The binder covered a largely hydrophobic surface on a transcriptional repressor from Actinomycetota, where one face of a helix lay beside a β-sheet with an exposed edge. A minibinder of 64 residues, it paired its first strand with that edge and set its first and third helices against the neighboring side chains.

Target sequence: MSNQWDDVLREQGYRITPQRQLVLEAVNTLAHATPEELLAEVQKTAAAVNLSTIYRTLEVLEQVGLVTHAHIGHGAPTYHSVDTDAHIHLVCDTCQSVTSIPADAAELFVQMLREKAGFETDVAHVSVHGQCTTCMDRQKLL

Starting binder: SPRIYVEFADGSVFDITPEFREEIIEALAEKVGLTEEEMRRLRSLDGSAWIYNWLRLIAAKLRQ

Predicted complex (target, then binder):
Amino acid sequence: MSNQWDDVLREQGYRITPQRQLVLEAVNTLAHATPEELLAEVQKTAAAVNLSTIYRTLEVLEQVGLVTHAHIGHGAPTYHSVDTDAHIHLVCDTCQSVTSIPADAAELFVQMLREKAGFETDVAHVSVHGQCTTCMDRQKLL
Amino acid sequence: SPRIYVEFADGSVFDITPEFREEIIEALAEKVGLTEEEMRRLRSLDGSAWIYNWLRLIAAKLRQ
Repeated sequence: MSNQWDDVLREQGYRITPQRQLVLEAVNTLAHATPEELLAEVQKTAAAVNLSTIYRTLEVLEQVGLVTHAHIGHGAPTYHSVDTDAHIHLVCDTCQSVTSIPADAAELFVQMLREKAGFETDVAHVSVHGQCTTCMDRQKLL
Repeated sequence: SPRIYVEFADGSVFDITPEFREEIIEALAEKVGLTEEEMRRLRSLDGSAWIYNWLRLIAAKLRQ
């Protein structure tokens, strides 16, 4: 995606607003943020912004292709900027940490999902859930 | 719980079975040239921890 987000919004018939700019900048800065995390970041600059404004703005930004979401863990979805390099998300269900790796590193995994399970994999909308080695090691000590 | 699964955008879930895990490990060893130590470590992980380490190892090998 281009860094010229205002042209993308105008092409789709949306106005350029300071609130939309602040939310997009927060998504870029935080990388994988829930709407509440985005709200806290935006409120550093625009204290009167509320959560409903965050949700409406994310809907617009996702509709025009500037951000997308992933279902990471069992909480609210997280949002990140659309970029030229697709990423797959590894979620620890114990500590809720997220690790992002480039999709080309998971190419064999994606191929096996397609061949063995019949899934067309869109890595921007997929997460792999498990347990990280830190949590596994901690459980062995307890 | 320590379950390994892939969650897709439509909400469907694919569980990673031990058989599928073994197929991934074999394909990975052939494709990227895993050492005996790396193979032993991947096979010693219980439950869900192997997928994290497998994918991170692949990312590291491809970035070299």

All structures and effects were derived by comparing computed models, and none was measured. Each step mutated the parent sequence, meaning the best design up to that point.

## Step 1: W54I

In the predictions, W54I appeared to be neutral. Trp54, in the binder's third helix, had rested on target Phe109, whereas isoleucine found no steady partner. Binder Leu55 now reached Phe109, which may have compensated. The mutation was not kept.

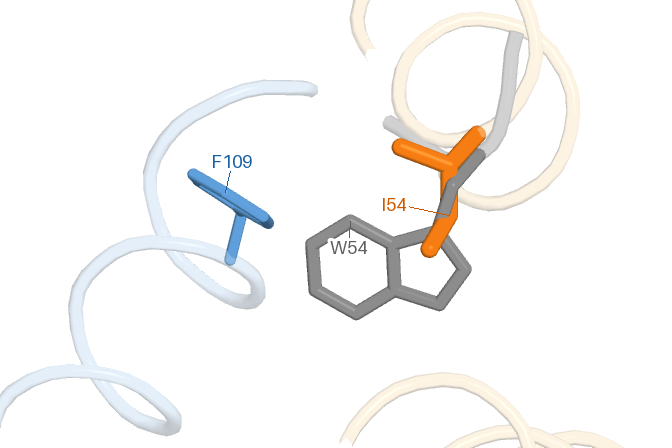
W54I beside target Phe109, with the old binder laid onto the new pose, the old side chain gray, the new one orange and the target blue. The close-ups each come from a single predicted structure, whose polar contacts are dashed; the text counts only contacts that most of the models share.

## Step 2: F8K/L55M

Predicted affinity with F8K/L55M improved on the parent sequence, and both mutations were kept. On the first strand, Lys8 retained target Phe119, exchanged Val126 for Thr121 and hydrogen-bonded to the Glu120 backbone. In the third helix, Met55 retained target Leu90 and Ile101 and exchanged Ala106 for Phe109. Either mutation could have supplied the gain.

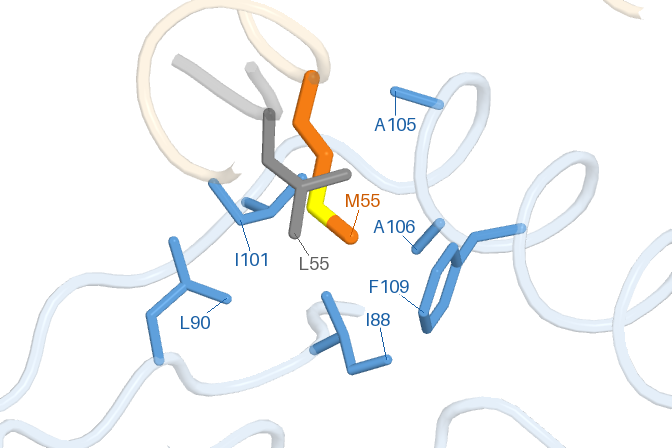
L55M among target Leu90, Ile101, Ala106 and Phe109.

## Step 3: A27Y/S48L

Introduced into the parent sequence, A27Y/S48L produced a gain in modelled binding and was carried forward. In the first helix, Ala27 had scarcely reached target Met112 and Lys116; tyrosine lay against both and hydrogen-bonded to Gln111 and Glu115. Leu48, in the third helix, added packing against target Leu90, Val91, Cys92 and Val128. Both larger side chains plausibly covered underused surface.

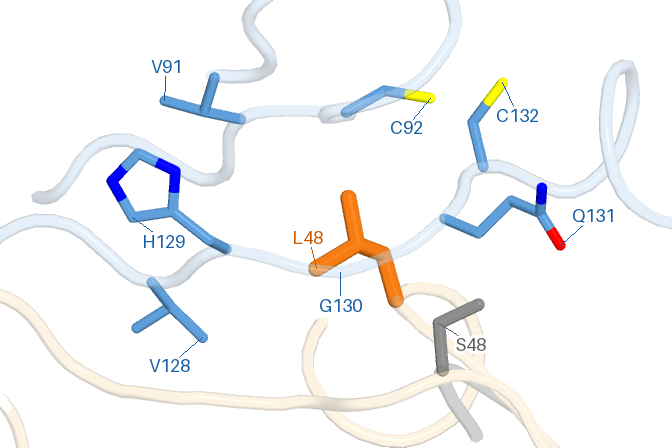
S48L against target Val91, Cys92, Val128 and Gln131.

## Step 4: L48K/Y52L

L48K/Y52L appeared to compromise predicted binding and was dropped. Lys48 added hydrogen bonds to target Ser97 and Thr99 but brought a charge onto a largely nonpolar patch. One turn along, Tyr52 had covered target Ile72, Leu90, Thr99 and Ile101, of which leucine reached only Leu90. The new bonds apparently did not repay these costs.

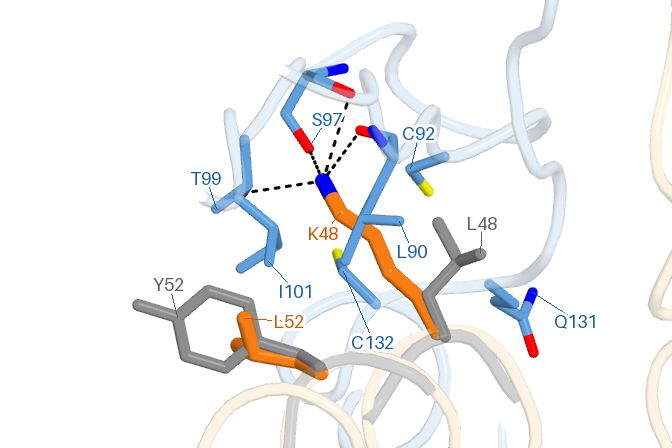
L48K/Y52L near target Leu90, Ser97, Thr99 and Ile101, with the old binder laid onto the new pose.

## Step 5: I51M

Computed affinity with I51M showed no real departure from the parent sequence, which stood. In the third helix, methionine kept isoleucine's contacts with target Leu90 and Val128 and added Phe109. Elsewhere, binder Tyr27 lost its hydrogen bond to target Gln111, perhaps offsetting that addition.

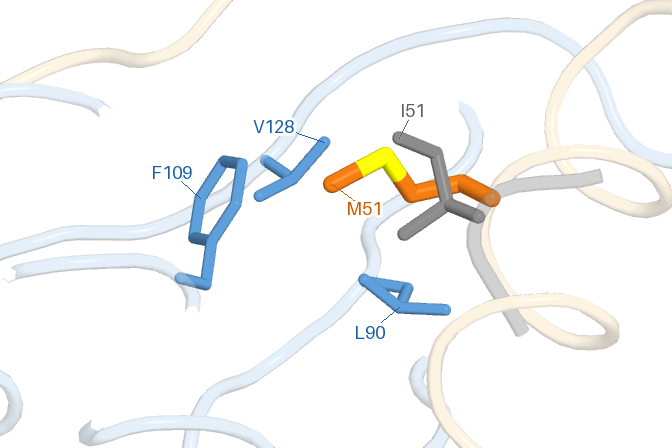
I51M among target Leu90, Phe109 and Val128.

## Step 6: I24M

Placed in the parent sequence, I24M produced a predicted gain in binding and was retained. Both side chains reached from the first helix to target Phe109 and Met112. Nearby, binder Tyr27 and Lys31 picked up target Leu108, and binder Ile51 reached Phe109, although some other contacts lapsed. Flexible methionine may have let the helices settle together better than β-branched isoleucine did.

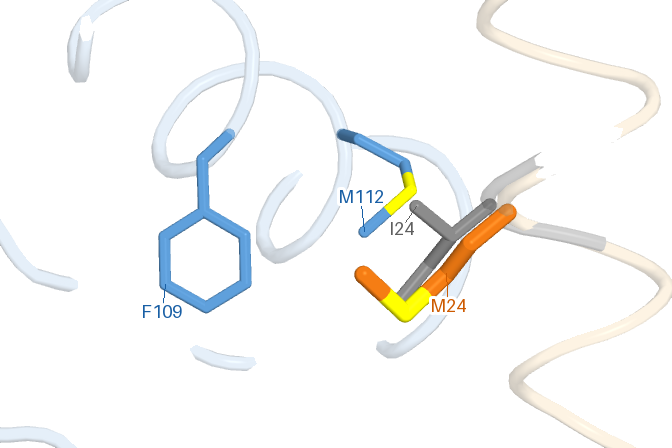
I24M against target Phe109 and Met112.

## Step 7: F14E/K31W

In the models, F14E/K31W appeared to compromise binding severely and was discarded. Phe14, on the second strand, had covered target Leu113, Ala117 and Phe119, while Lys31 in the first helix had met target Leu108. The variant could not be placed reliably. A carboxylate facing hydrophobic residues was a likely cause, though the bulky tryptophan may have contributed.

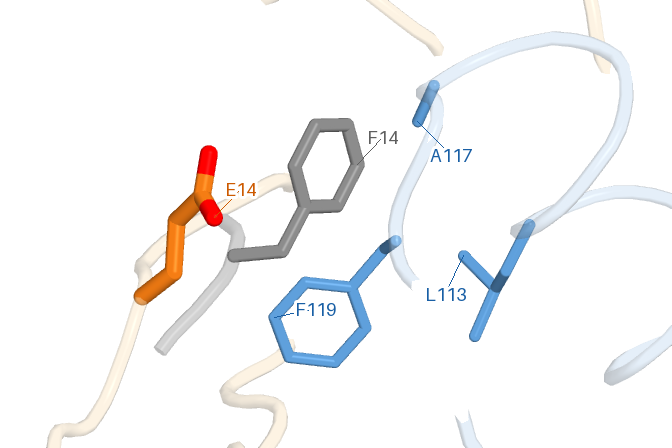
F14E laid onto the earlier pose, near target Leu113, Ala117 and Phe119.

## Step 8: I4L/K8F/I58T

Expected affinity with I4L/K8F/I58T stayed level, and the parent sequence remained. Leu4, in a loop, settled against target Val128, and Thr58 in the third helix preserved contact with target Leu108. Phe8 gave up the hydrogen bond to target Glu120 but added Leu113 and Val126, suggesting a roughly even exchange of polar for nonpolar contact.

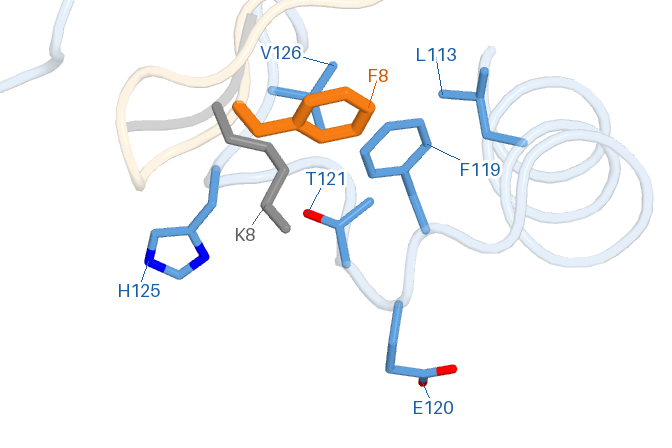
K8F among target Leu113, Phe119, Glu120 and Val126.

## Step 9: Y27F/Y52F

Introduced together, Y27F/Y52F produced no net change in predicted binding and was not adopted. Phe27 lost the hydrogen bond to target Glu115 but stayed on Met112 and Lys116. Phe52 kept all of tyrosine's partners and added target His32. The rings seemed to matter more than their hydroxyls.

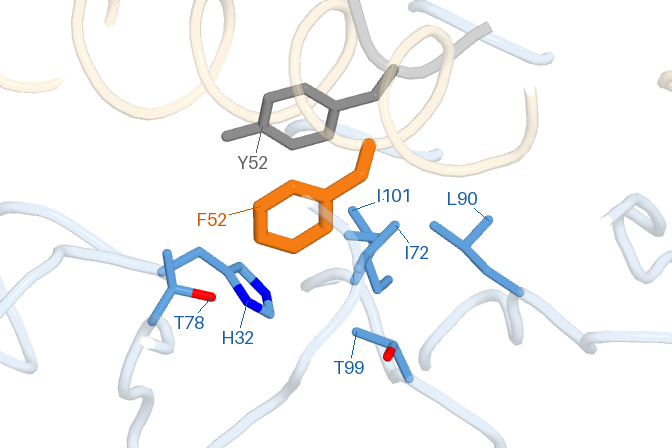
Y52F among target His32, Ile72, Leu90, Thr99 and Ile101.

## Step 10: K8F/W54F/M55D

K8F/W54F/M55D appeared to weaken modelled binding greatly and was rejected. Met55 had contacted target Ile88, Ile101 and Phe109. Aspartate kept only Ile101 of these and, despite new hydrogen bonds to the backbone, sat near the like charge of target Asp104. Phe54 left target Phe109 and Met112 for Ala105, and Phe8 merely grazed target Leu113. Aspartate was the likeliest cause, although it was not tested alone.

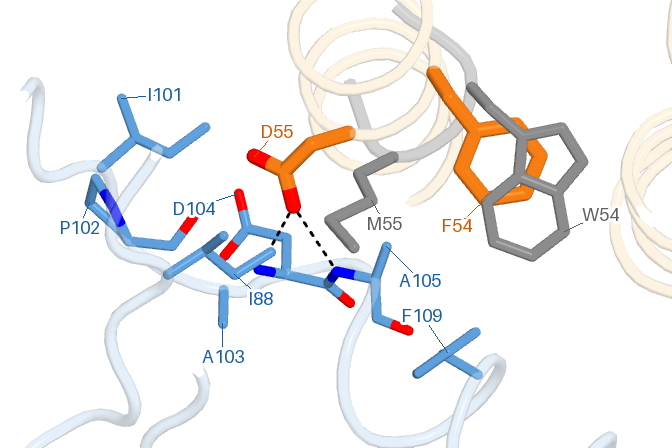
W54F/M55D near target Ile101, Asp104, Ala105 and Phe109.

## Step 11: R3T/M24D/Y52S

Predicted affinity with R3T/M24D/Y52S fell far below that of the parent sequence, which was kept. No dependable pose emerged, leaving only the old contacts as a guide. Arg3 had been a peripheral loop residue, but Met24 had lain on target Phe109 and Met112, and Tyr52 across the patch around target Leu90. Burying a charge and removing a ring could each have been costly.

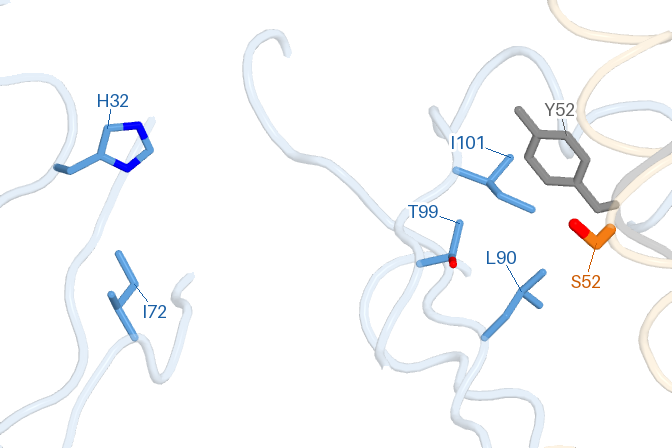
Y52S with target Ile72, Leu90, Thr99 and Ile101.

## Step 12: V13M/A49E

Added to the parent sequence, V13M/A49E left computed binding about the same and was set aside. Either residue at position 13, on the second strand, only brushed target Phe119. Glu49 extended from the third helix to target Ile72 and Gly73 and hydrogen-bonded to the His74 backbone. Alanine had made little contact, so the new bond may simply have replaced one to water.

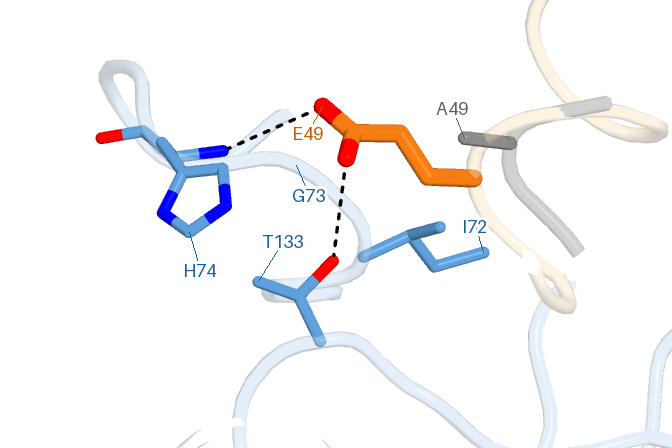
A49E near target Ile72, Gly73 and His74.

## Step 13: R3Y/V13F/I16R

By prediction, R3Y/V13F/I16R appeared to impair binding sharply and went no further. Binder Arg3 and Val13 had hardly touched the target, whereas the loop residue Ile16 had leaned on target Phe109. Arginine beside that hydrophobic center was a plausible cause, but the variant's pose was too uncertain to confirm it.

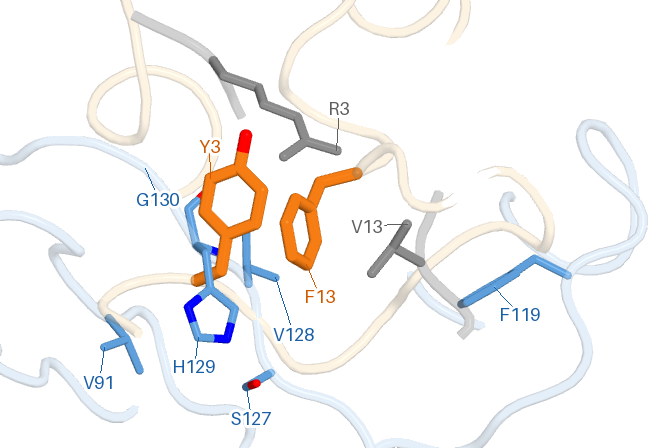
R3Y/V13F laid onto the earlier pose, near target Phe119, His129 and Gly130.

## Step 14: V13Y/F14I

Modelled affinity with V13Y/F14I roughly matched that of the parent sequence, which stayed in place. Tyr13 remained marginal. Ile14 held target Phe119 but lost Leu113 and Ala117, while binder Phe20 took up Leu113. A smaller hydrophobic residue thus seemed tolerable where the variant carrying glutamate had fared badly.

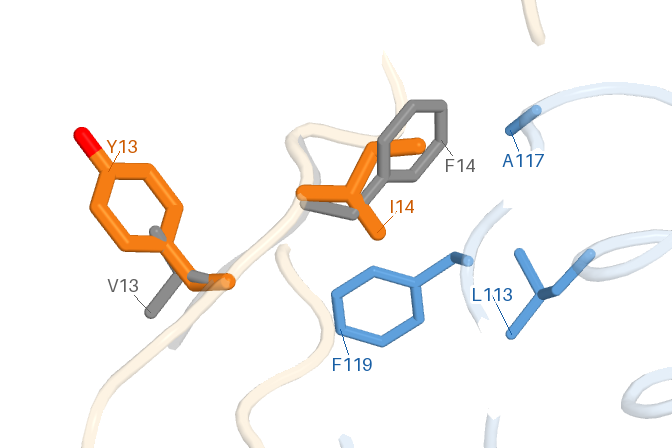
V13Y/F14I beside target Leu113, Ala117 and Phe119.

## Step 15: I51M/M55L/I58T

Introduced into the parent sequence, I51M/M55L/I58T produced a gain in expected binding, and all three were kept. Met51 and Thr58 retained their predecessors' partners, while Leu55 held target Ile101 and exchanged Ile88 and Phe109 for Ala106. Binder Trp54 and Ala59 gained target Leu108 and Ala105, respectively. Since I51M and I58T had appeared in neutral steps, and L55M in a favorable one, the benefit may have depended on the combined fit of the third helix.

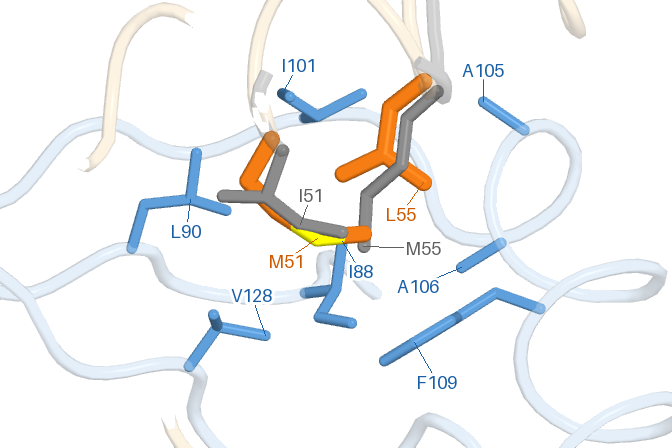
I51M/M55L among target Leu90, Ile101, Ala106, Phe109 and Val128.

## Step 16: Y27G

Y27G appeared to compromise predicted binding severely, so tyrosine stayed. Glycine lost the packing on target Met112 and Lys116 and the hydrogen bonds to Gln111 and Glu115, and the binder shifted. Because phenylalanine had been tolerated, the missing ring was the probable cause, perhaps compounded by glycine's low helix propensity.

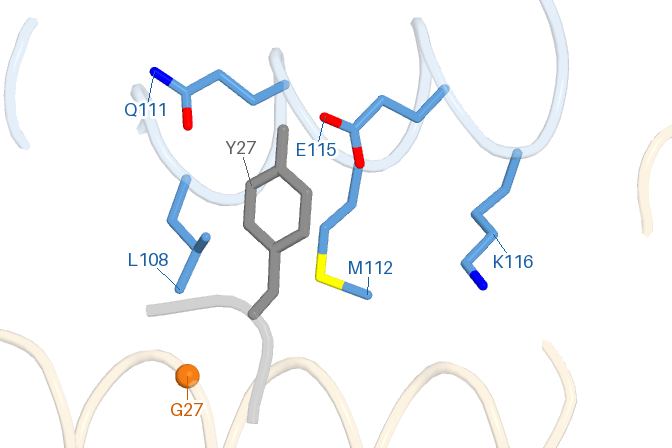
Y27G opposite target Gln111, Met112, Glu115 and Lys116.

## Step 17: E7Q

Computed affinity with E7Q was essentially unchanged, and the mutation was not kept. On the first strand, glutamine lost glutamate's hydrogen bond to target His129 but preserved the backbone pairing with Ser127, which suggested that the side-chain bond was dispensable.

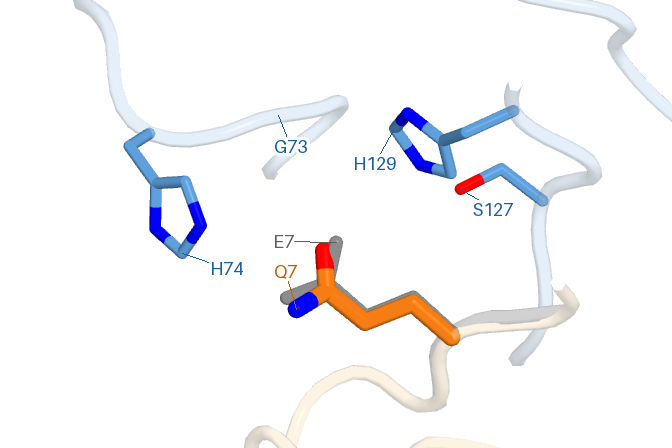
E7Q beside target Ser127 and His129.

## Step 18: R3S/E7T

Placed in the parent sequence, R3S/E7T produced no net change in modelled binding and was left behind. Ser3 was as peripheral as arginine. Thr7 kept the strand pairing and hydrogen-bonded to target Ser127 and His129, but binder Ala9 lost its backbone bond to target His125, possibly cancelling any benefit.

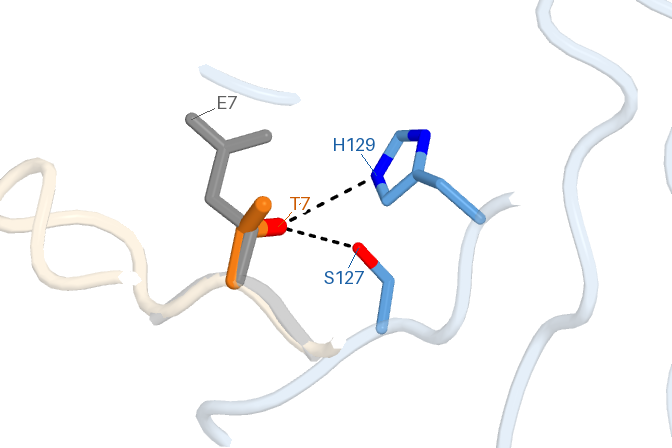
E7T beside target Ser127 and His129, with the old binder laid onto the new pose.

## Step 19: E7Y/Y27F/L28A

In the predictions, E7Y/Y27F/L28A appeared to boost binding and was adopted. Tyr7 kept the pairing with target Ser127 and reached the loop at Gly73 and His74. Phe27 traded hydrogen bonds for broader packing along the target helix, while neighboring Ala28, like leucine, only skimmed target Leu108. Wider aromatic contact was a reasonable explanation, though no mutation was isolated.

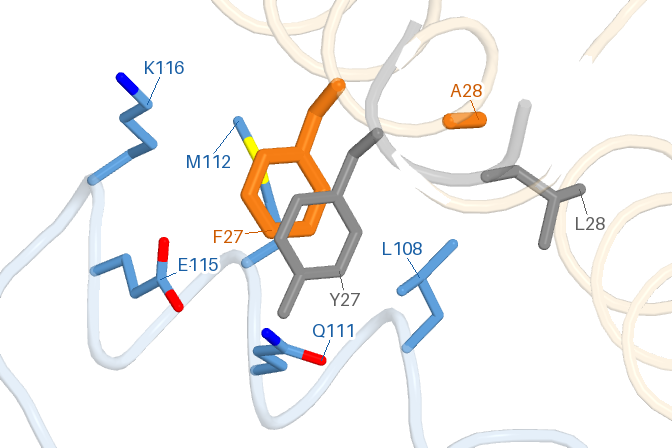
Y27F/L28A opposite target Leu108, Gln111, Met112, Glu115 and Lys116.

## The resulting interface

Step 19 gave the best design of the series, predicted to bind far better than the start. It carried E7Y/F8K/I24M/A27F/L28A/S48L/I51M/I58T.

Final binder: SPRIYVYKADGSVFDITPEFREEMIEFAAEKVGLTEEEMRRLRSLDGLAWMYNWLRLTAAKLRQ

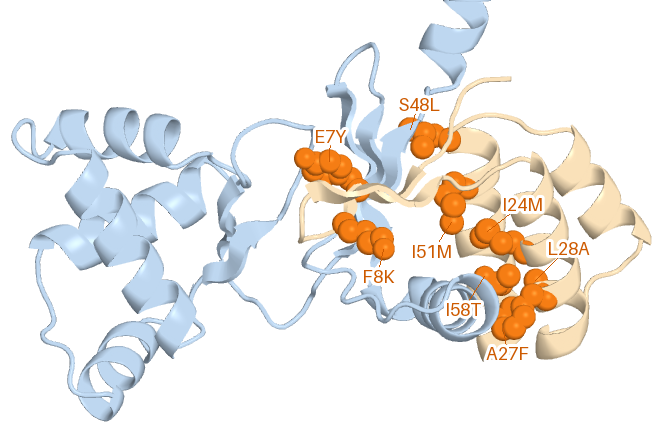
The whole final complex, with the target pale blue, the binder pale orange and side chains that differ from the start as orange spheres.

The predictions favored a binder that paired its first strand with target Ser127 and His129 and surrounded target Phe109 and Met112 with nonpolar side chains. Against the target helix, that meant hydrophobic residues at binder positions 14, 16 and 20, methionine at 24 and an aromatic ring at 27. Toward the sheet around target Leu90 and Ile101, it meant leucine at 48, an aromatic ring at 52 and aliphatic residues or methionine at 51 and 55.

Binder positions 7, 8, 13 and 49 accepted varied side chains, and extra hydrogen bonds were no dependable source of predicted affinity. The changes to avoid were loss of the ring at 27 and, on the evidence of combined mutations only, loss of the ring at 52 or a charge at 14, 16, 24, 48 or 55.